User: The target is a 21 kDa protein-like sequence from Pentapetalae, possibly a single domain. How does this 86-residue minibinder sit on it?

Target: MKMLRFLLFILHFSHFTKGKKPITSSSSSSTDLVSTSCFHASYPNICIKTLSSYNYVINTPKDLAKAAVNVSFSRAKKASNFLIKLKLQSKREKGALIDCIEQIGDSMDELRKALSELKHLHKGNGFKLQMSNLETWVSAALTNEDTCLDGFKEINGKVRYDVKRKITNVAKVTSNALYLINQLDVRS

Starting design: SILEALRRIIRRSPLNSPELHRAAAALLRNLSRRQRFRVIALLGRYGRRAQRRGADRDEVRRMFEAIVRDLPDADEVRAQLERALE

Predicted starting complex, target first:
């Protein structure tokens, strides 16, 4: 019945497309681009939740990739502010926190470069180079976020728990952004 | 993990370490496309940190050359490393 309820929603959707292209058209063109594009992402539920608030500006897969990189940048910026405050309160973990603040700063810079590349992304002779640049920078952002988590591997306590919770969230949204960027090359 | 092993080598290695160069080259030769980008990211970050600590760009580029010299796709990997250094 869960699937039937979803299908019933699709059937009501078909009512408003009556006299037009059949179910195929309504299931492929009228389904939420966020939901369909996030289905195979590393973190599908996070992908849908974080990108659904951008529905006003998402009309194409490129718009979706831009939104995903913006989510990652915003979460990285919030994480940076969190780490700075945590560093002020910490002595034992201060070295690892300093490193992580640098790594998250590098991630933000790489995500900013990715946003700039997405702004100029277009089909043509330079498309493969632009895709390589995007993949390089967003992968670097994700790798910097993972490196921060790795730096706390041998540290026990509340600081590690707080860092892990915050940075894991950033890494998950960045992983989804990387997936959506990779789909631009496949679809295009 | 593969990335964790490379991070450990980076932490103990200067830019001119043959151990680092061999390890990075072996990973770039044998890993999938997605994992290669992650290796390139680590090396780019190491290069940027080294420059912040006083290494010149020629030292970093010599490391990149030592890593890519014998790869079948050396030109492509070199370009990716230069982008990651930016």
């Amino acid at each position: 019945m869960k699937m039937l309820r979803f299908l019933l929603f699709i059937l009501h959707f078909s009512h408003f497309t009556k006299g037009k292209k059949p179910i195929t058209s309504s299931s492929s063109s009228s389904t939420d681009l966020v939901s369909t594009s996030c289905f195979h992402a590393s973190y599908p539920n996070i992908c849908i939740k974080t990108l659904s608030s951008y529905n006003y500006v998402i009309n194409t897969p490129k718009d979706l990739a831009k939104a995903a990189v913006n989510v990652s940048f915003s979460r990285a910026k919030k994480a940076s502010n969190f780490l700075i405050k945590l560093k002020l309160q910490s002595k034992r973990e201060k070295g690892a926190l300093i490193d992580c603040i640098e790594q998250i700063g590098d991630s933000m810079d790489e995500l900013r470069k990715a946003l700039s590349e997405l702004k100029h992304l277009h089909k043509g002779n330079g498309f493969k180079l632009q895709m390589s640049n995007l993949e390089t920078w967003v992968s670097a952002a994700l790798t910097n976020e993972d490196t921060c988590l790795d730096g706390f591997k041998e540290i026990n306590g509340k600081v590690r728990y707080d860092v892990k919770r915050k940075i894991t969230n950033v890494a998950k949204v960045t992983s989804n952004a990387l997936y959506l960027i990779n789909q631009l090359d496949v679809r295009s | 993990s593969i990335l964790e092993a490379l991070r450990r080598i980076i932490r103990r290695s200067p830019l001119n370490s043959p151990e680092l160069h061999r390890a990075a080259a072996a990973l770039l030769r044998n890993l999938s496309r997605r994992q290669r980008f992650r290796v390139i990211a680590l090396l780019g970050r190491y290069g940027r940190r080294a420059q912040r600590r006083g290494a010149d760009r020629d030292e970093v580029r010599r490391m990149f050359e030592a890593i890519v010299r014998d790869l079948p796709d050396a030109d492509e990997v070199r370009a990716q490393l230069e982008r990651a250094l930016e």

Expert: Every structure and binding outcome here is computed, not measured. The binder lays its third helix across an acidic, helical face of the target. Its F37, A41 and L42 cover the target's stretch from E135 to T143, while R33, R38, R45, R48, R49 and R52 form salt bridges with acidic side chains. On the flanks, the binder's R7 meets the target's T147 and D150, and its R83 meets N133 and T136.

User: The first step makes two binder mutations, R33->D and R49->Y. What happens?

Expert: These arginines pair with the target's E135 and E102, respectively. The variant is expected to be a much weaker binder, with no reliable placement on the target. Losing both charge pairs and putting an acid near E135 could explain it, so the starting design remains the working design.

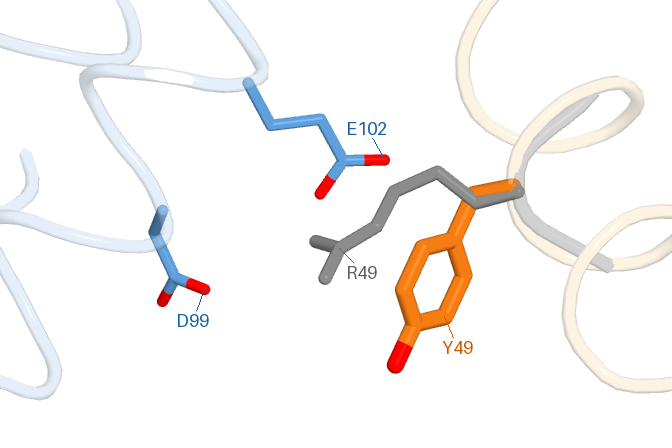
R49->Y laid onto the earlier pose near D99 and E102, with the old side chain gray, the new one orange and target residues blue. Throughout, dashed lines are the polar contacts of just the one model drawn; the text counts only contacts that most of the models share.

User: What about F37->L?

Expert: The ring of F37 rests against the target's E135 and T136. The predicted effect is strongly negative, and the complex becomes uncertain. Leucine may cover too little of that surface in this design.

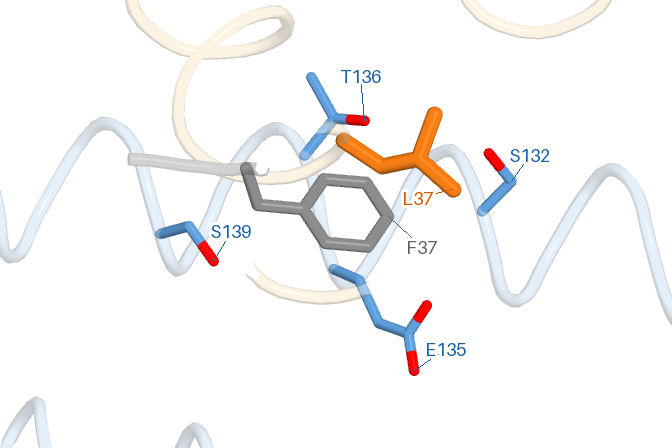
F37->L laid onto the earlier pose near the target's E135 and T136.

User: And R49->Y by itself?

Expert: This removes the arginine that bridges to the target's E102. The predicted effect is negative, again without a dependable pose. Tyrosine cannot supply the positive charge. The milder loss suggests that R33->D adds harm in the earlier pair.

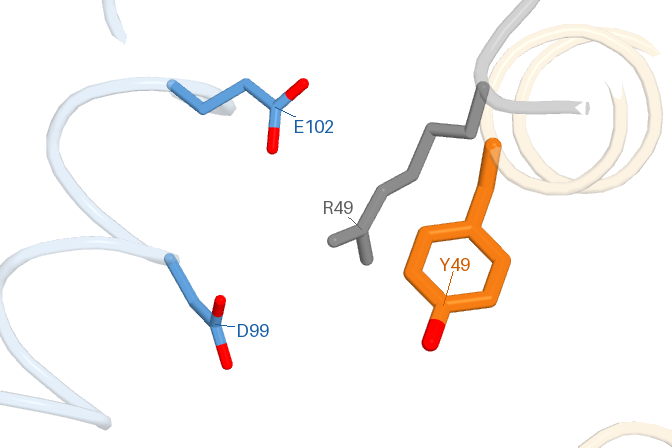
R49->Y beside the target's D99 and E102.

User: What does R83->Q do?

Expert: R83, on the fifth helix, hydrogen-bonds to the target's N133 and leans on N133 and T136. A far weaker binder is expected. No trustworthy arrangement emerges to show why; glutamine may be unable to reproduce those contacts.

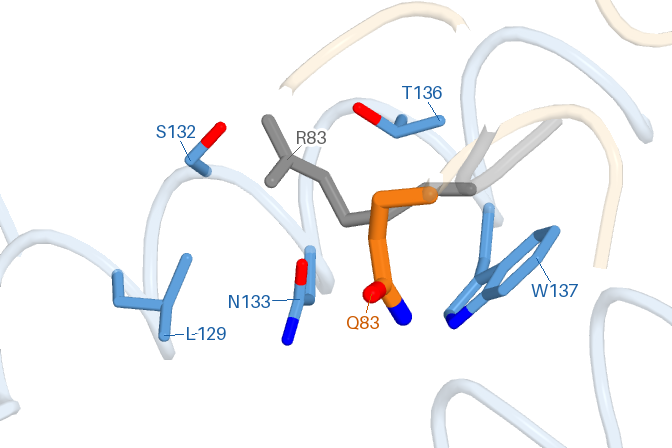
R83->Q near the target's N133, T136 and W137.

User: How about S32->D with Q80->N?

Expert: S32 lies in a loop with no lasting target contact, and Q80 grazes the target's S132 and T136. This variant is expected to be a stronger binder and becomes the working design. D32 stays off the interface, while N80 hydrogen-bonds to S132. The shorter amide may sit better there, though neither mutation is tested alone.

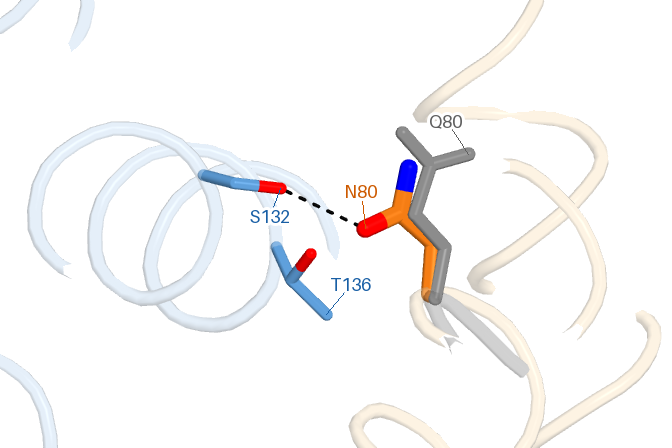
Q80->N beside the target's S132 and T136.

User: How does F37->L fare on this new background?

Expert: F37 still lies against the target's E135 and T136. The predicted effect is negative, so F37 stays. Leucine only brushes E135, T136 and S139, and the binder also loses R38's hydrogen bond to T143 and R83's contact with T136. The smaller side chain seems to loosen the surrounding fit.

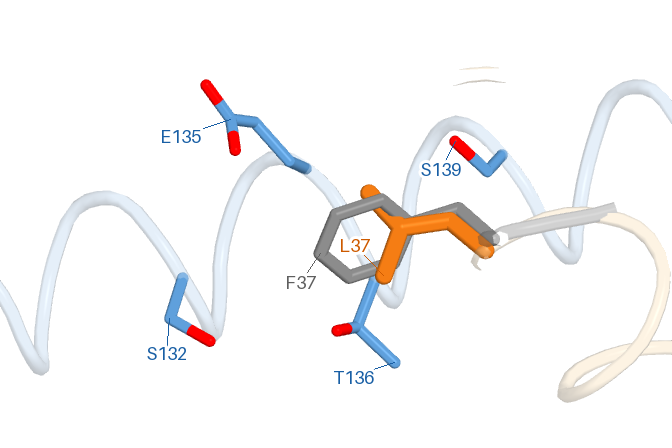
F37->L near the target's E135, T136 and S139.

User: And F37->R?

Expert: The same ring over the target's E135 and T136 gives way to a positive charge. Expect a much weaker binder, with no settled pose. Despite the nearby acid, this spot appears to need nonpolar packing more than charge.

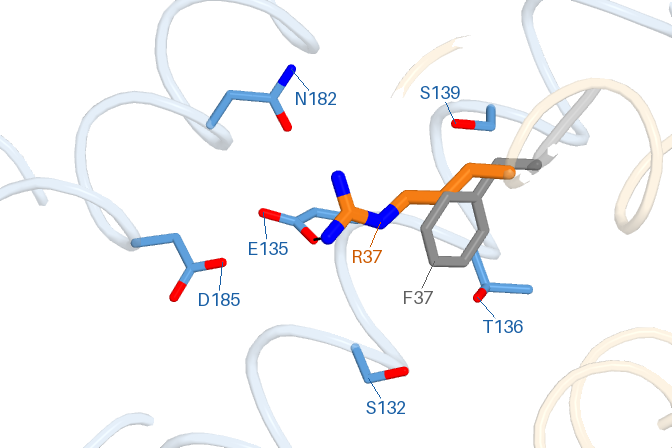
F37->R near the target's E135, T136 and S139.

User: What if L15->I comes with N80->L?

Expert: L15 is a loop residue without a regular target partner, and N80 hydrogen-bonds to the target's S132. The predicted effect is strongly negative, leaving the binding position unclear. Leucine cannot make that bond, but L15->I could also disturb the binder's fold.

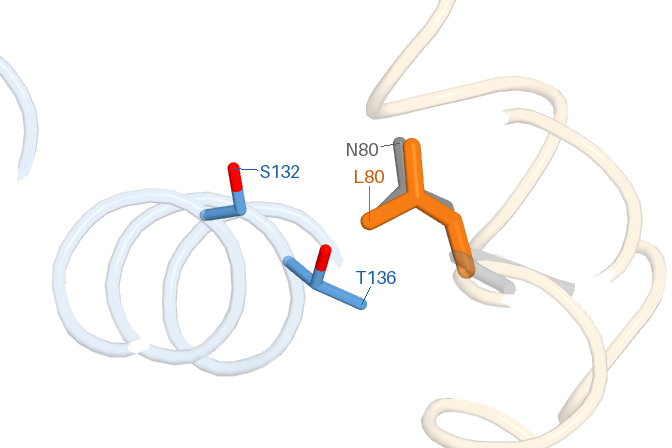
N80->L beside the target's S132 and T136.

User: What comes of L42->F?

Expert: L42 sits against the target's T143, in the middle of the interface. The variant is expected to bind far more weakly, and no convincing complex forms. The ring may be too bulky for the space.

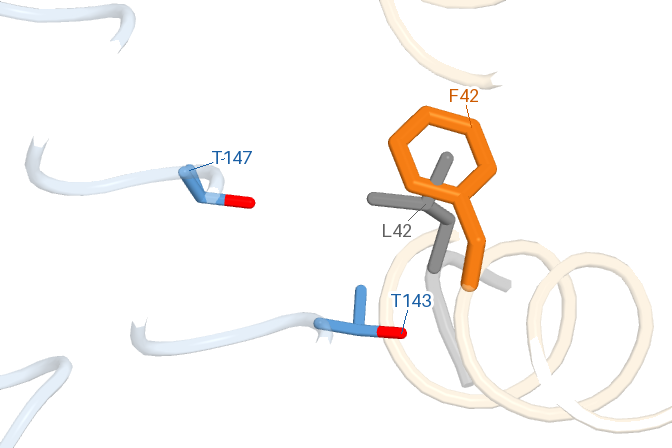
L42->F near the target's T143 and T147.

User: And F37->N?

Expert: A small amide replaces the ring covering the target's E135 and T136. The predicted effect is heavily negative, with the pose unresolved. Like the arginine result, this suggests that polar groups suit the spot poorly.

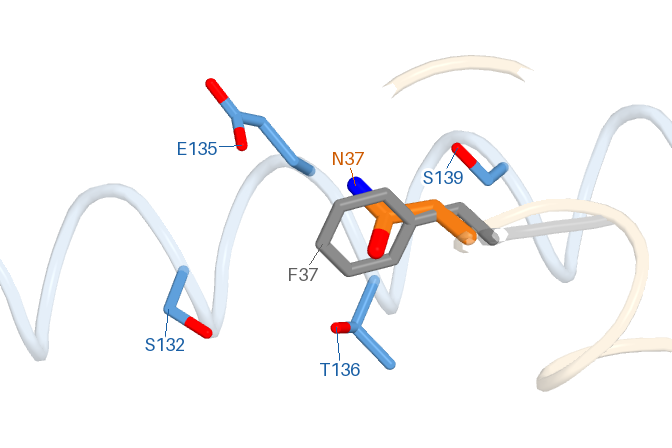
F37->N near the target's E135, T136 and S139.

User: How does L42->T do?

Expert: It shortens the side chain resting on the target's T143. A weaker binder is expected. Threonine hardly reaches T143, and the salt bridge to the target's D150 passes from the binder's R11 to R7. Reduced packing is the likely cost.

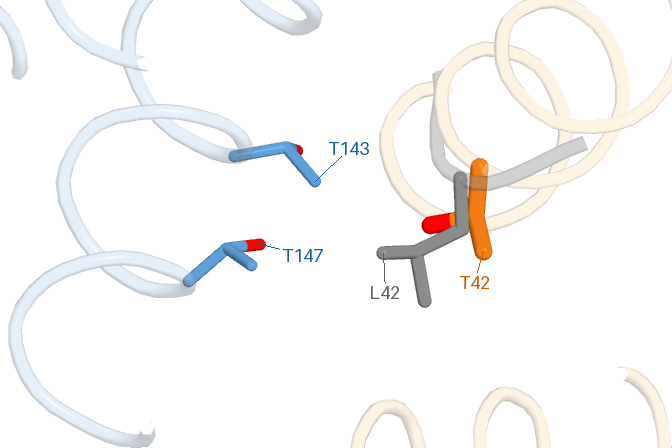
L42->T near the target's T143 and T147.

User: What about R38->K together with R52->P?

Expert: R38 touches the target's L142, hydrogen-bonds to T143 and pairs with D146; R52 bridges to E102 and D106. The predicted effect is sharply negative, and placement is unreliable. Lysine offers fewer hydrogen-bonding options, while proline removes a charge and tends to break helices. Either could be responsible.

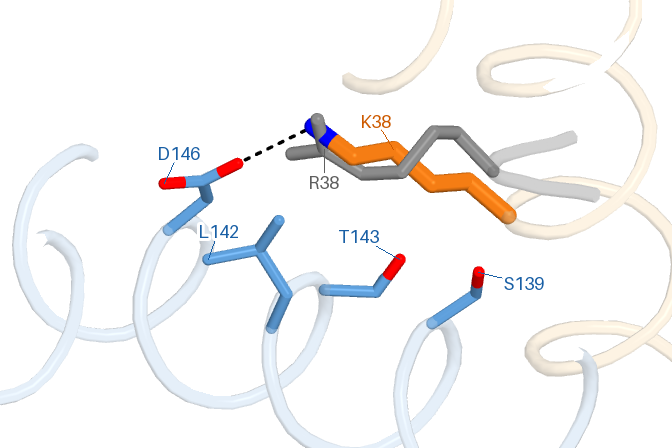
R38->K near the target's L142, T143 and D146.

User: And L42->K?

Expert: This puts a charge where leucine meets the target's T143. The design is expected to be a much weaker binder, with no credible pose. Burying lysine is probably costly. With phenylalanine and threonine also set aside, the position seems to favor a medium-sized nonpolar group.

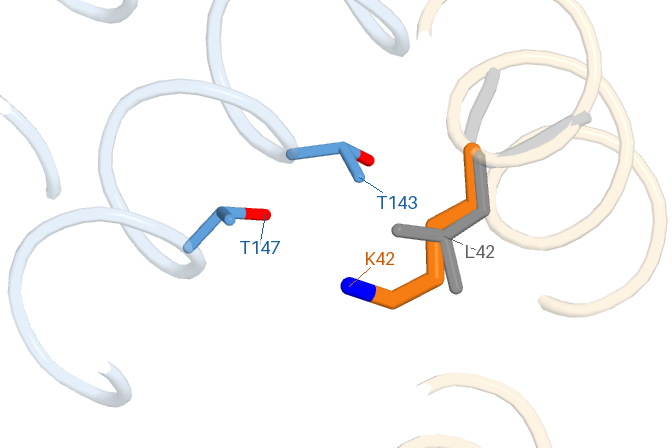
L42->K laid onto the earlier pose near the target's T143 and T147.

User: What does G44->A change?

Expert: G44 is in the third helix and has no persistent target contact. The predicted effect is positive, and the mutation joins the working design. Alanine makes no steady contact either, but the binder's R45 gains contact with T147 while losing its bridge to D106, and N80 gains a hydrogen bond to T136. Alanine favors helices more than glycine does, so it may steady the binding helix.

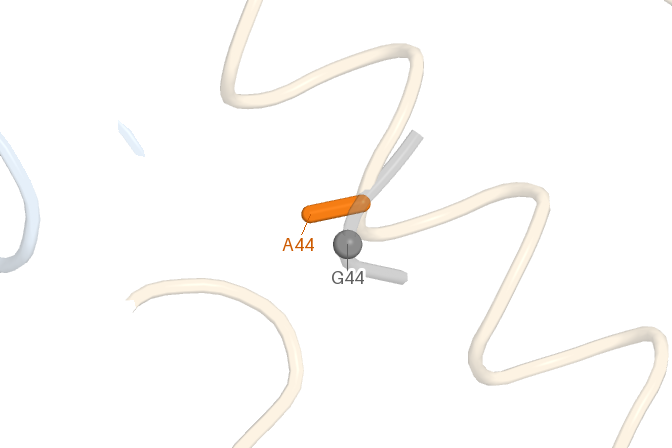
G44->A, with no target residue close enough to be drawn.

User: And R83->A?

Expert: R83 now hydrogen-bonds to the target's N133 and lies against N133, T136 and W137. The variant is expected to be a stronger binder, so A83 is kept. Its backbone hydrogen-bonds to W137, while N80 loses its bond to T136. A small side chain may let the backbone approach where glutamine would not, although glutamine's result comes from an earlier background.

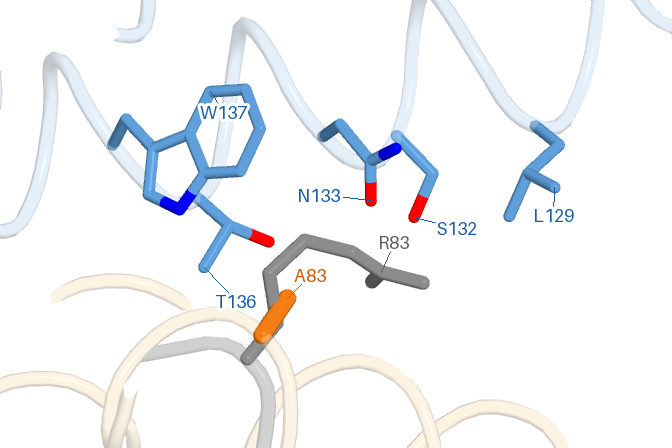
R83->A near the target's N133, T136 and W137.

User: What happens with R7->T?

Expert: R7, on the first helix, hydrogen-bonds to the target's T147 and rests against T147 and D150. The predicted effect is negative, so R7 stays. Threonine loses steady touch with the target, and the R11 bridge to D150 and R38 bond to T143 also go. Arginine's reach probably anchors this flank.

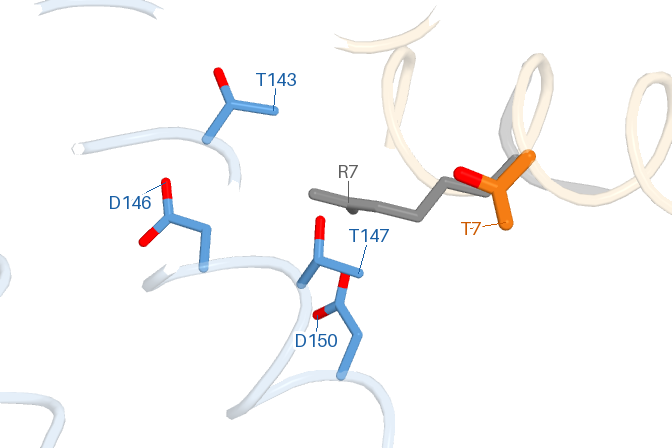
R7->T near the target's T147 and D150.

User: How about F37->L with R48->K?

Expert: F37 covers the target's E135 and T136, and R48 currently pairs with D106. The combination is expected to be a stronger binder and becomes the working design. L37 retains contact with E135, K48 pairs with E110, R45 gains bridges to E102 and D106, and R38 settles against T143. Better-arranged charge pairs may offset the smaller side chain at 37. But R48->K is never tested alone, and the background has changed since the earlier F37->L steps, so the credit cannot be assigned.

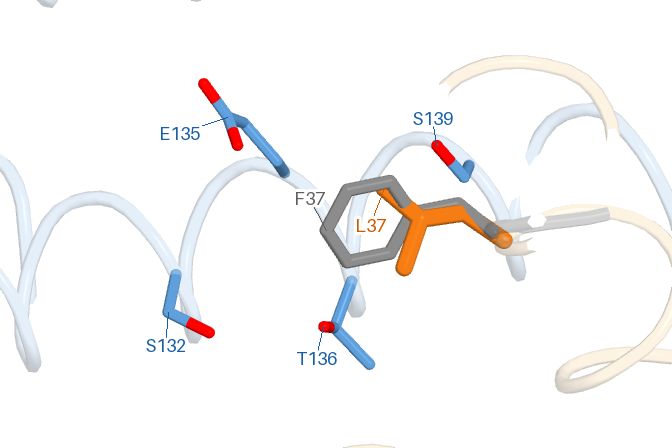
F37->L near the target's E135, T136 and S139.

User: Which design is best overall, and what does this target want?

Expert: The best carries S32->D, F37->L, G44->A, R48->K, Q80->N and R83->A. It is expected to be a much stronger binder than the start, and its interface is predicted with confidence.

Final design: SILEALRRIIRRSPLNSPELHRAAAALLRNLDRRQRLRVIALLARYGKRAQRRGADRDEVRRMFEAIVRDLPDADEVRANLEAALE

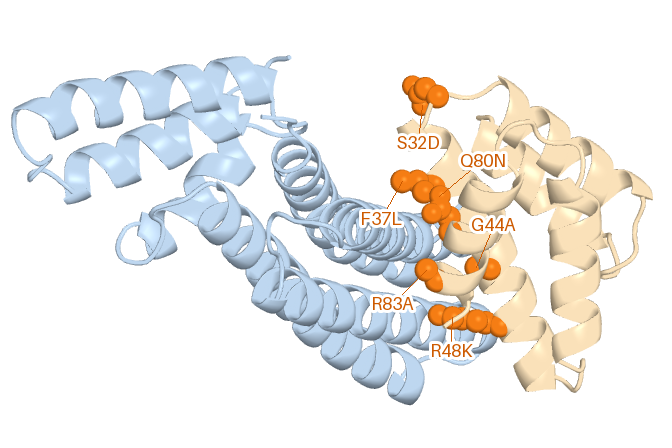
The final complex, with the target pale blue, the binder pale orange and side chains that differ from the start as orange spheres.

The predictions favor a nonpolar center surrounded by positive charges. In the center, the binder's A41 and L42 fit against the target's T143, with leucine preferred at 42 over the bulkier, smaller and charged alternatives tried. Position 37 needs a hydrophobic group against E135: phenylalanine, or leucine in the final combination, rather than arginine or asparagine.

Around that center, the binder's R33 pairs with E135, R38 with D146, and R45, K48, R49 and R52 with the acidic run of D99, E102, D106 and E110. R7 and R11 hold the flank at T147 and D150. Among these, single mutations support arginine at 7 and 49; the rest are inferred from contacts and paired mutations.

The predictions also favor helix-friendly alanine at 44, a short amide at 80 facing S132, and alanine at 83 beside W137. They argue against glutamine at 83, against stripping the long basic side chains and, less directly, against proline in the binding helix.